# Reshaping a nanobody against an MSP domain protein

The target was an MSP (major sperm protein) domain-containing protein from roundworms of the family Ascarididae.

Target sequence: MPAAGGVSTHTLSNPSGVRLAFKVKSTNNNEYRLRPVYGFVEATGNSPLEITRSAGPPKNDKLVIQFKEAAADASDAAPLFKEGALLGELTLPLNAA

Starting nanobody: QVQLVESGGGLVQAGGSLRLSCAASGSINSLSPMGWYRQAPGKQRELVAAILNERYPEYADSVKGRFTISRDNAKNTVYLQMNSLKPGDTAVYYCNLERLGLTGGGSYWGQGTQVTVSS

A model of the two together, with the target as the first chain:
């Protein structure tokens, strides 16, 4: 992510044969906006993720993406994250520059 | 990154069994499916089986009911139990990890282990 701020578009890739629901968080919601916060990624599919950062000095922030299995007929991801165990979690650095 | 080391290949008579193992090292998580592909001479590499976490196996039609994939996340190891082997199962078997990721995931492969099924 550039220190001068801006918008970057990323691709969340699901290489598995399982449809997944996801929830995206950052450790610094004051400087980062994430779109979408909830969504689905199809088996062997991809989903776009837009990250917008306000200008500021580089920091050691992190992006956290939580995952759950999603039924084929699920239409809303948000309720899936209110309770229950996660399938897994991905943590990525946001200040690589 | 990720290193994958296969073991357990060899020569076996038709109808026999083998168990393949693949130990992974490096940055691995349960969201990155692991599995096995195979390639016979003159053929394209094909999926045999894959598993997400320890819970969601998938299989090629040609091996369903004969092969079982399992994964031990604590040991970062995936196993393929191959039963009722046929000469058509003869191939080099490759361990694979497909990293679930944000821009720039990756595909990682072992060196391959030969499985030969004699009639």

The site consisted mostly of β-strands, including target residues H10 to N14, the hydrophobic L20, L49, L63, I65, F67, L87, L90 and L92, and the acidic E69. A target loop added P15, S16 and V18. The nanobody met this surface with all three binding loops: CDR1 (L31, P33), CDR2 (L52, N53, Y56) and CDR3 (E98, L100, G101, L102). Numbering is sequential along each chain and follows no antibody scheme.

All structures, and every gain, loss or tie described here, were computed rather than measured. Each step made replacements in the parent, the best nanobody so far.

## 1. T103D and G104P

Together, T103D and G104P appeared to improve predicted binding. T103 had only grazed target H10 and T11, whereas D103 hydrogen-bonded to both, including a backbone-to-backbone bond with T11. P104 rested against target S13, where glycine had made no lasting contact. Proline restricts the backbone and may have steadied CDR3 beside the target strand. This variant became the parent.

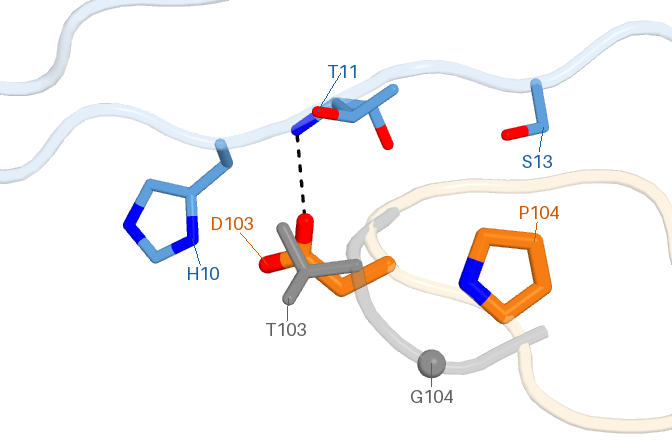
T103D and G104P beside target H10, T11 and S13, with old side chains gray, new ones orange and target residues blue. These views use one predicted model apiece and draw its polar contacts as dashes; some don't hold up in repeat predictions, and the text doesn't count them.

## 2. L31T and G101S

Versus the parent, the L31T/G101S variant was predicted to be the weaker binder. The smaller, more polar T31 kept target F67, L87 and G88 but lost E89 and L90. S101 preserved the backbone bond to target S13, although P104 lost its contact there. Reduced hydrophobic coverage was a plausible cause, and the parent was retained.

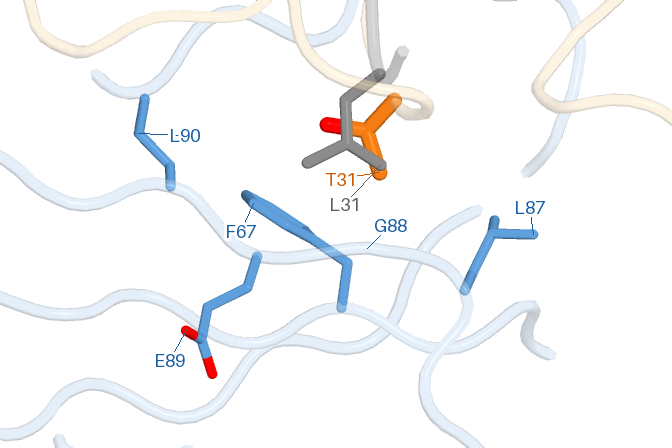
L31T with target F67 and L87 to L90.

## 3. L102I and D103P

L102I with D103P was predicted to leave binding about unchanged. I102 exchanged target L49 for I65 within the same hydrophobic patch. Proline, lacking both a backbone NH and a polar side chain, gave up the hydrogen bonds of D103, while P104 gained contact with target T11. Gains and losses may have cancelled, and neither replacement was kept.

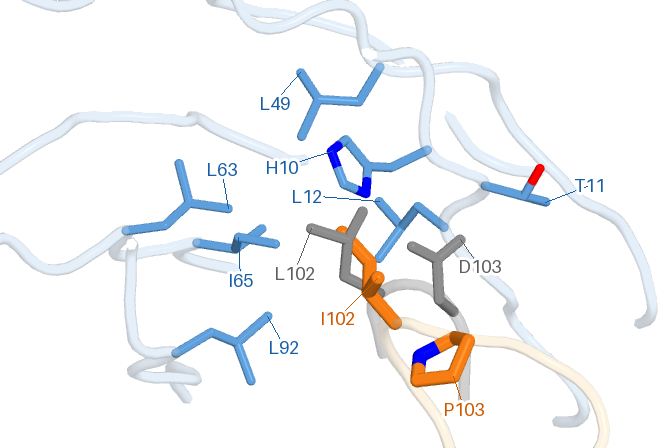
L102I and D103P near target H10, T11, L49 and I65.

## 4. L52Q and L102M

The L52Q/L102M variant seemed, in the modelling, to bind far less strongly than the parent. It had no reliable bound structure, so its contacts were unknown. L52 had lain against target S16, V18 and L87, a largely nonpolar surface that may suit glutamine poorly. Both replacements were discarded.

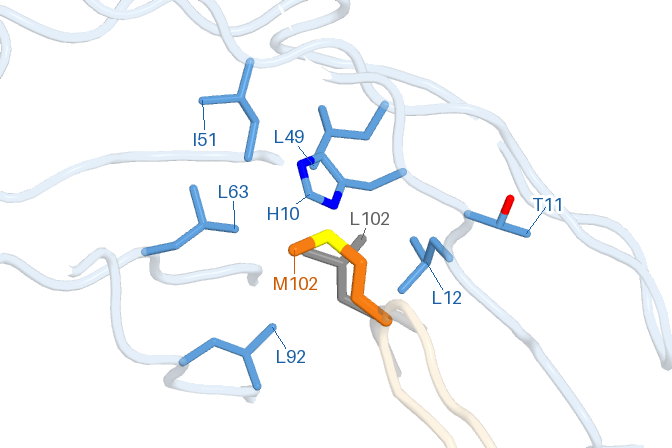
L102M with target H10, L12, L49 and L92.

## 5. L100I and D103P

In the L100I/D103P variant, the computed interaction was greatly weakened. I100 kept target P15 and F67 but lost N14, and P103 again forfeited the bonds to target H10 and T11. N53 also lost its bond to target L87, and L102 its contact with target L49. Losing the strand bonds may have cost more here than in step 3, though the contacts did not fully explain the difference. The parent stood.

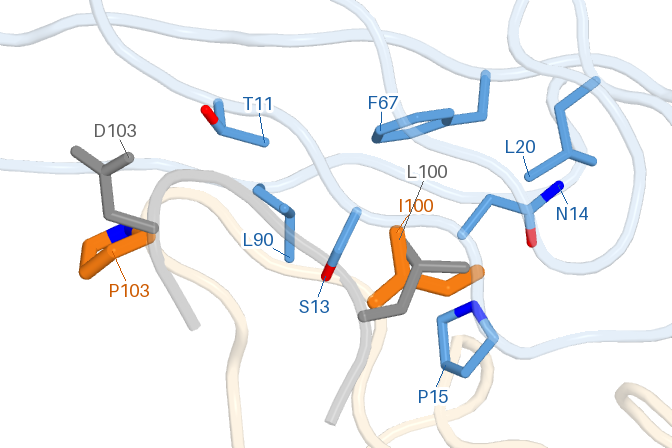
L100I and D103P near target T11, N14, P15 and F67.

## 6. Y56H and D103N

Y56H with D103N appeared to impair predicted binding. N103 reproduced the contacts of aspartate, without its charge. H56 retained target V18 and the hydrogen bond to E69, but binder positions 52, 53 and 56 all parted from target L87. New bonds from S30 to target L87 and from N53 to target E69 evidently did not compensate. Either replacement could have been responsible, and neither was kept.

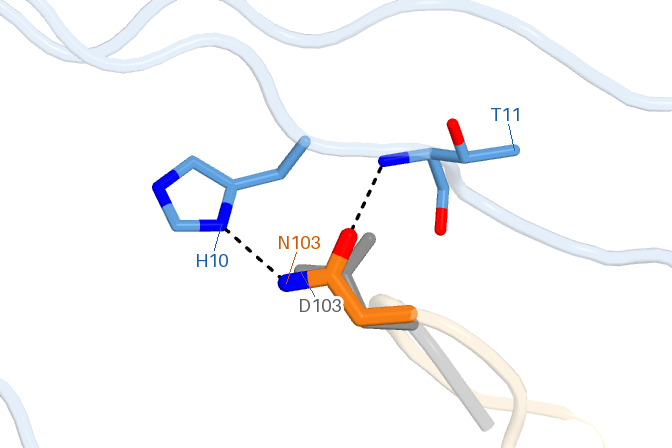
D103N beside target H10 and T11.

## 7. N29S, N53T, Y56G and L100I

The variant carrying N29S, N53T, Y56G and L100I was expected to be a much weaker binder than the parent, and could not be placed confidently on the target. In the parent, N29 had touched target L90, N53 had bonded to target L87, and Y56 had covered target V18, E69 and L87. Removing that ring was a likely contributor, although four simultaneous replacements prevented a firm assignment. The variant was dropped.

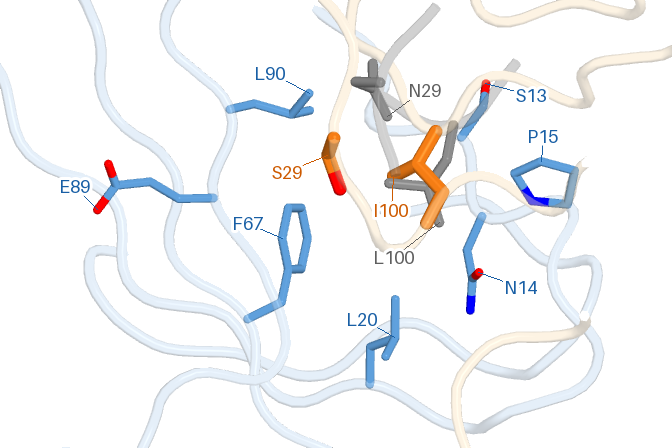
L100I and N29S with target P15, L20, F67 and L90.

## 8. L31Y, L52S, R99N and D103G

L31Y, L52S, R99N and D103G were predicted to make the nanobody a far poorer binder, and no dependable complex emerged. R99 had scarcely reached target P15, but the other three positions had been well engaged. Tyrosine might have crowded the target surface around F67, while serine and glycine removed side-chain atoms used for packing and hydrogen bonding. The parent was retained.

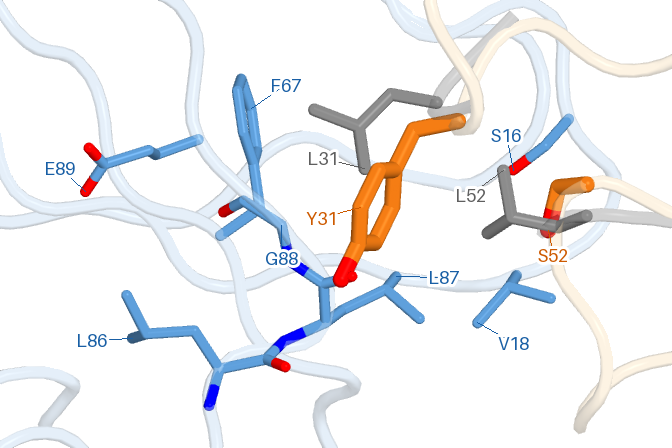
L31Y and L52S, laid onto the parent's pose, near target S16, V18, F67 and L87.

## 9. P33V, N53T, L100I and L102I

The P33V/N53T/L100I/L102I variant seemed, by prediction, to bind about as strongly as the parent. V33 touched target P15 and S16, as proline had. I100 traded target N14 for L20, and I102 traded target L12 for L63 and I65. However, T53 lacked the hydrogen bond to target L87, and L52 lost contact with that residue, perhaps offsetting the new hydrophobic packing. The parent stayed.

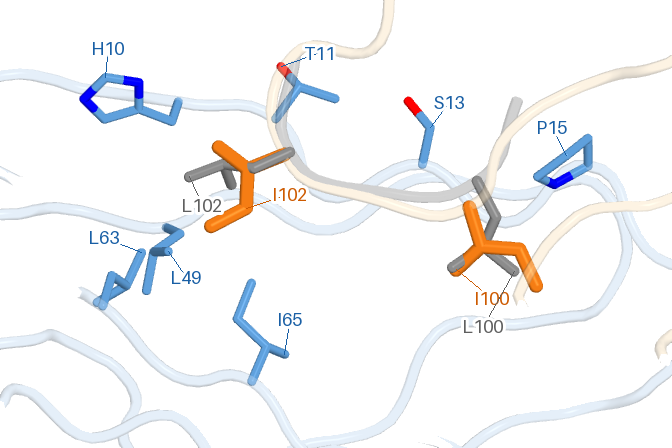
L102I and L100I among target H10, P15, L49, L63 and I65.

## 10. L100I and L102I

With only L100I and L102I, the modelled interaction was strengthened. I100 left target N14 and P15 for L20 while keeping F67, and I102 exchanged target L12 for I65. The bond to the backbone of target L87 passed from N53 to S30. Isoleucine branches closer to the backbone than leucine, and the pair may have fitted the hydrophobic strands better. Comparison with step 9 suggested that P33V and N53T together had erased this benefit. The variant became the parent.

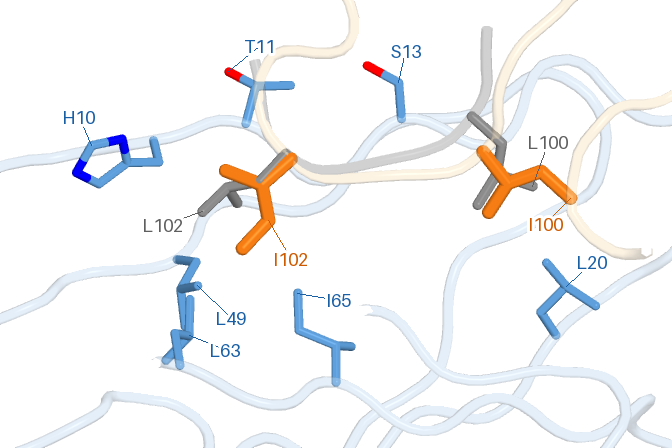
L102I and L100I among target H10, L20, L49 and I65.

## 11. I100A and I102Y

I100A with I102Y appeared to impair predicted binding severely, leaving no trustworthy bound arrangement. Alanine was probably too short to replace the packing of I100 on target L20 and F67, and tyrosine may have been too bulky for the space among target L49, I65 and L92. Neither was kept.

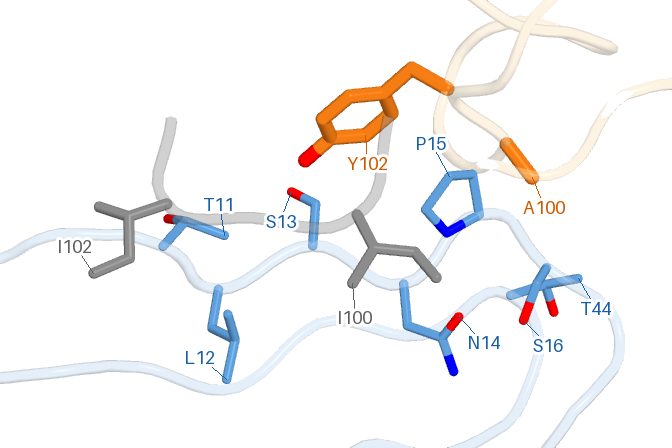
I102Y and I100A, superimposed on the parent's pose, with target T11 to S16 and T44.

## 12. G101N and I102M

Versus the parent, the G101N/I102M variant was predicted to be about as good a binder. N101 kept the bond to target S13, which required only backbone atoms. The flexible M102 lost target L49 but reached L12 and L63, suggesting that this patch accepted several nonaromatic hydrophobic shapes. The parent was unchanged.

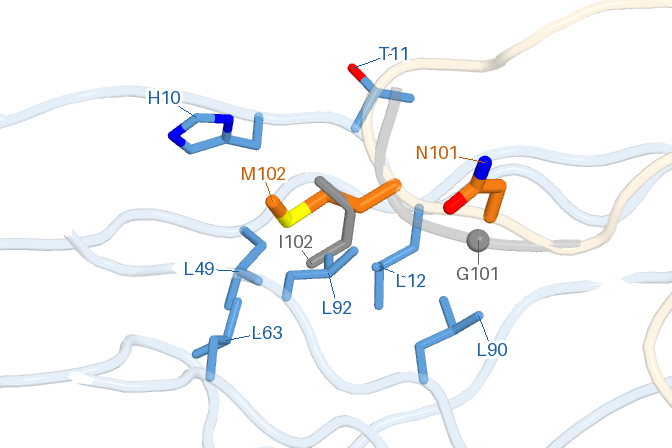
I102M and G101N near target H10, L12, L63 and L92.

## 13. Y56I and P104M

Y56I and P104M were predicted to leave the nanobody a much poorer binder. I56 lay against target V18, E69 and L87 but could not hydrogen-bond to E69 as tyrosine had. M104 only brushed target S13, on which proline had rested. Losing the polar bond, the backbone restraint, or both could explain the decline. The variant was set aside.

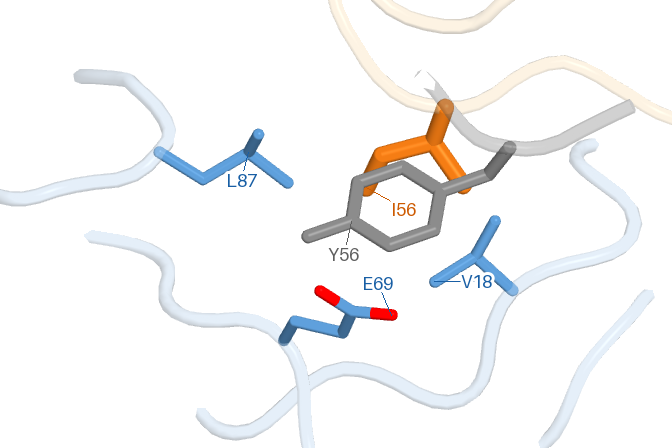
Y56I with target V18, E69 and L87.

## 14. N29S, Y56H, E58G and I102L

The N29S/Y56H/E58G/I102L variant seemed, in the modelling, to bind more strongly than the parent. The restored L102 regained target L12 while keeping I65. H56 maintained the hydrogen bond to target E69, and N53 added another. S29 gave up a marginal contact with target L90, and G58 lost a bond to the backbone of target G17. Fuller packing and a second partner for target E69 may have helped, but no replacement was isolated, and Y56H had accompanied a loss in step 6. All four were carried forward.

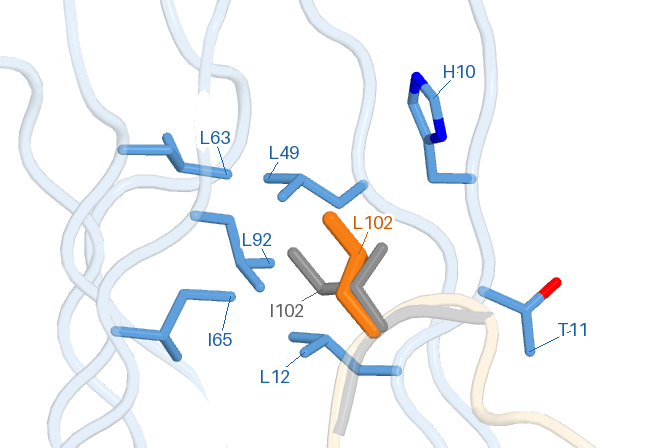
I102L among target H10, L12, L49, I65 and L92.

## 15. S30L and N53T

In the S30L/N53T variant, the predicted interaction was weakened. S30 had hydrogen-bonded to the backbone of target L87, and N53 to target E69, whereas both new residues merely skimmed L87. Leucine has no hydroxyl, and threonine may have been too short to reach the carboxylate. The parent was retained.

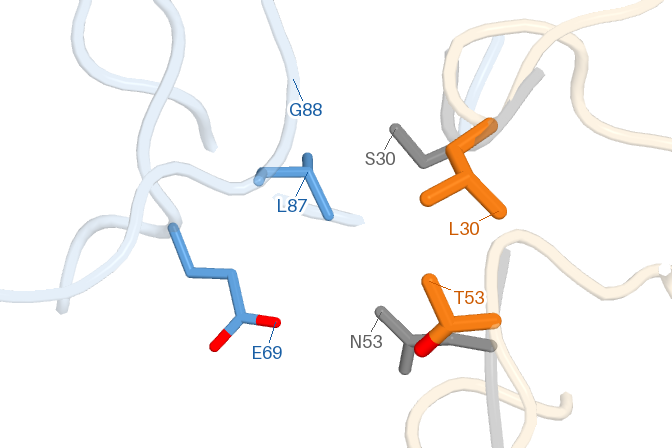
N53T and S30L near target E69, L87 and G88.

## 16. S30G, L52W, I100V and D103Y

S30G, L52W, I100V and D103Y appeared to impair predicted binding greatly, and the resulting complex was too uncertain to interpret. Glycine removed the hydroxyl near target L87, and valine shortened the side chain facing target L20 and F67. Large aromatic rings at binder positions 52 and 103 may also have disturbed a close fit. None was kept.

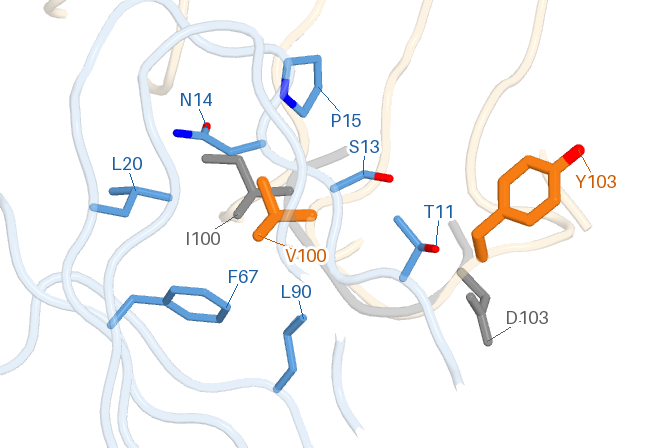
I100V and D103Y with target T11, S13, L20 and F67.

## What the target wants from a binder

The best design came from step 14 and was predicted to bind far better than the starting nanobody. It carried N29S, Y56H, E58G, L100I, T103D and G104P, and its interface was modelled with confidence.

Final sequence: QVQLVESGGGLVQAGGSLRLSCAASGSISSLSPMGWYRQAPGKQRELVAAILNERHPGYADSVKGRFTISRDNAKNTVYLQMNSLKPGDTAVYYCNLERIGLDPGGSYWGQGTQVTVSS

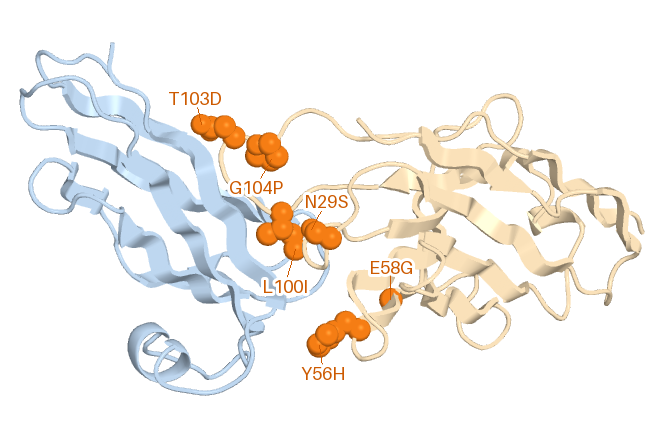
The final complex, with the target pale blue, the binder pale orange and side chains that differ from the start as orange spheres.

The predictions favored a CDR3 running along the target strand, with binder positions 101 and 103 forming backbone bonds to target S13 and T11. D103 also bonded to target H10, and P104 rested on target S13. Medium-sized hydrophobic side chains supplied the packing: I100 on target L20 and F67, L31 on target F67 and L87 to L90, and L52 on target V18 and L87. Binder position 102 accepted leucine, isoleucine or methionine near target H10 and L92.

Polar partners were favored beside these patches. Target E69 took hydrogen bonds from binder N53 and H56 (earlier Y56) and formed a salt bridge with binder R55, while binder S30 bonded to the backbone of target L87.

The predictions argued against aromatic bulk at binder positions 31, 52, 102 and 103, polar residues at 31 and 52, smaller side chains at 100, and loss of hydrogen bonding at 56. Because replacements were always made in groups, these cautions remain inferences from combinations.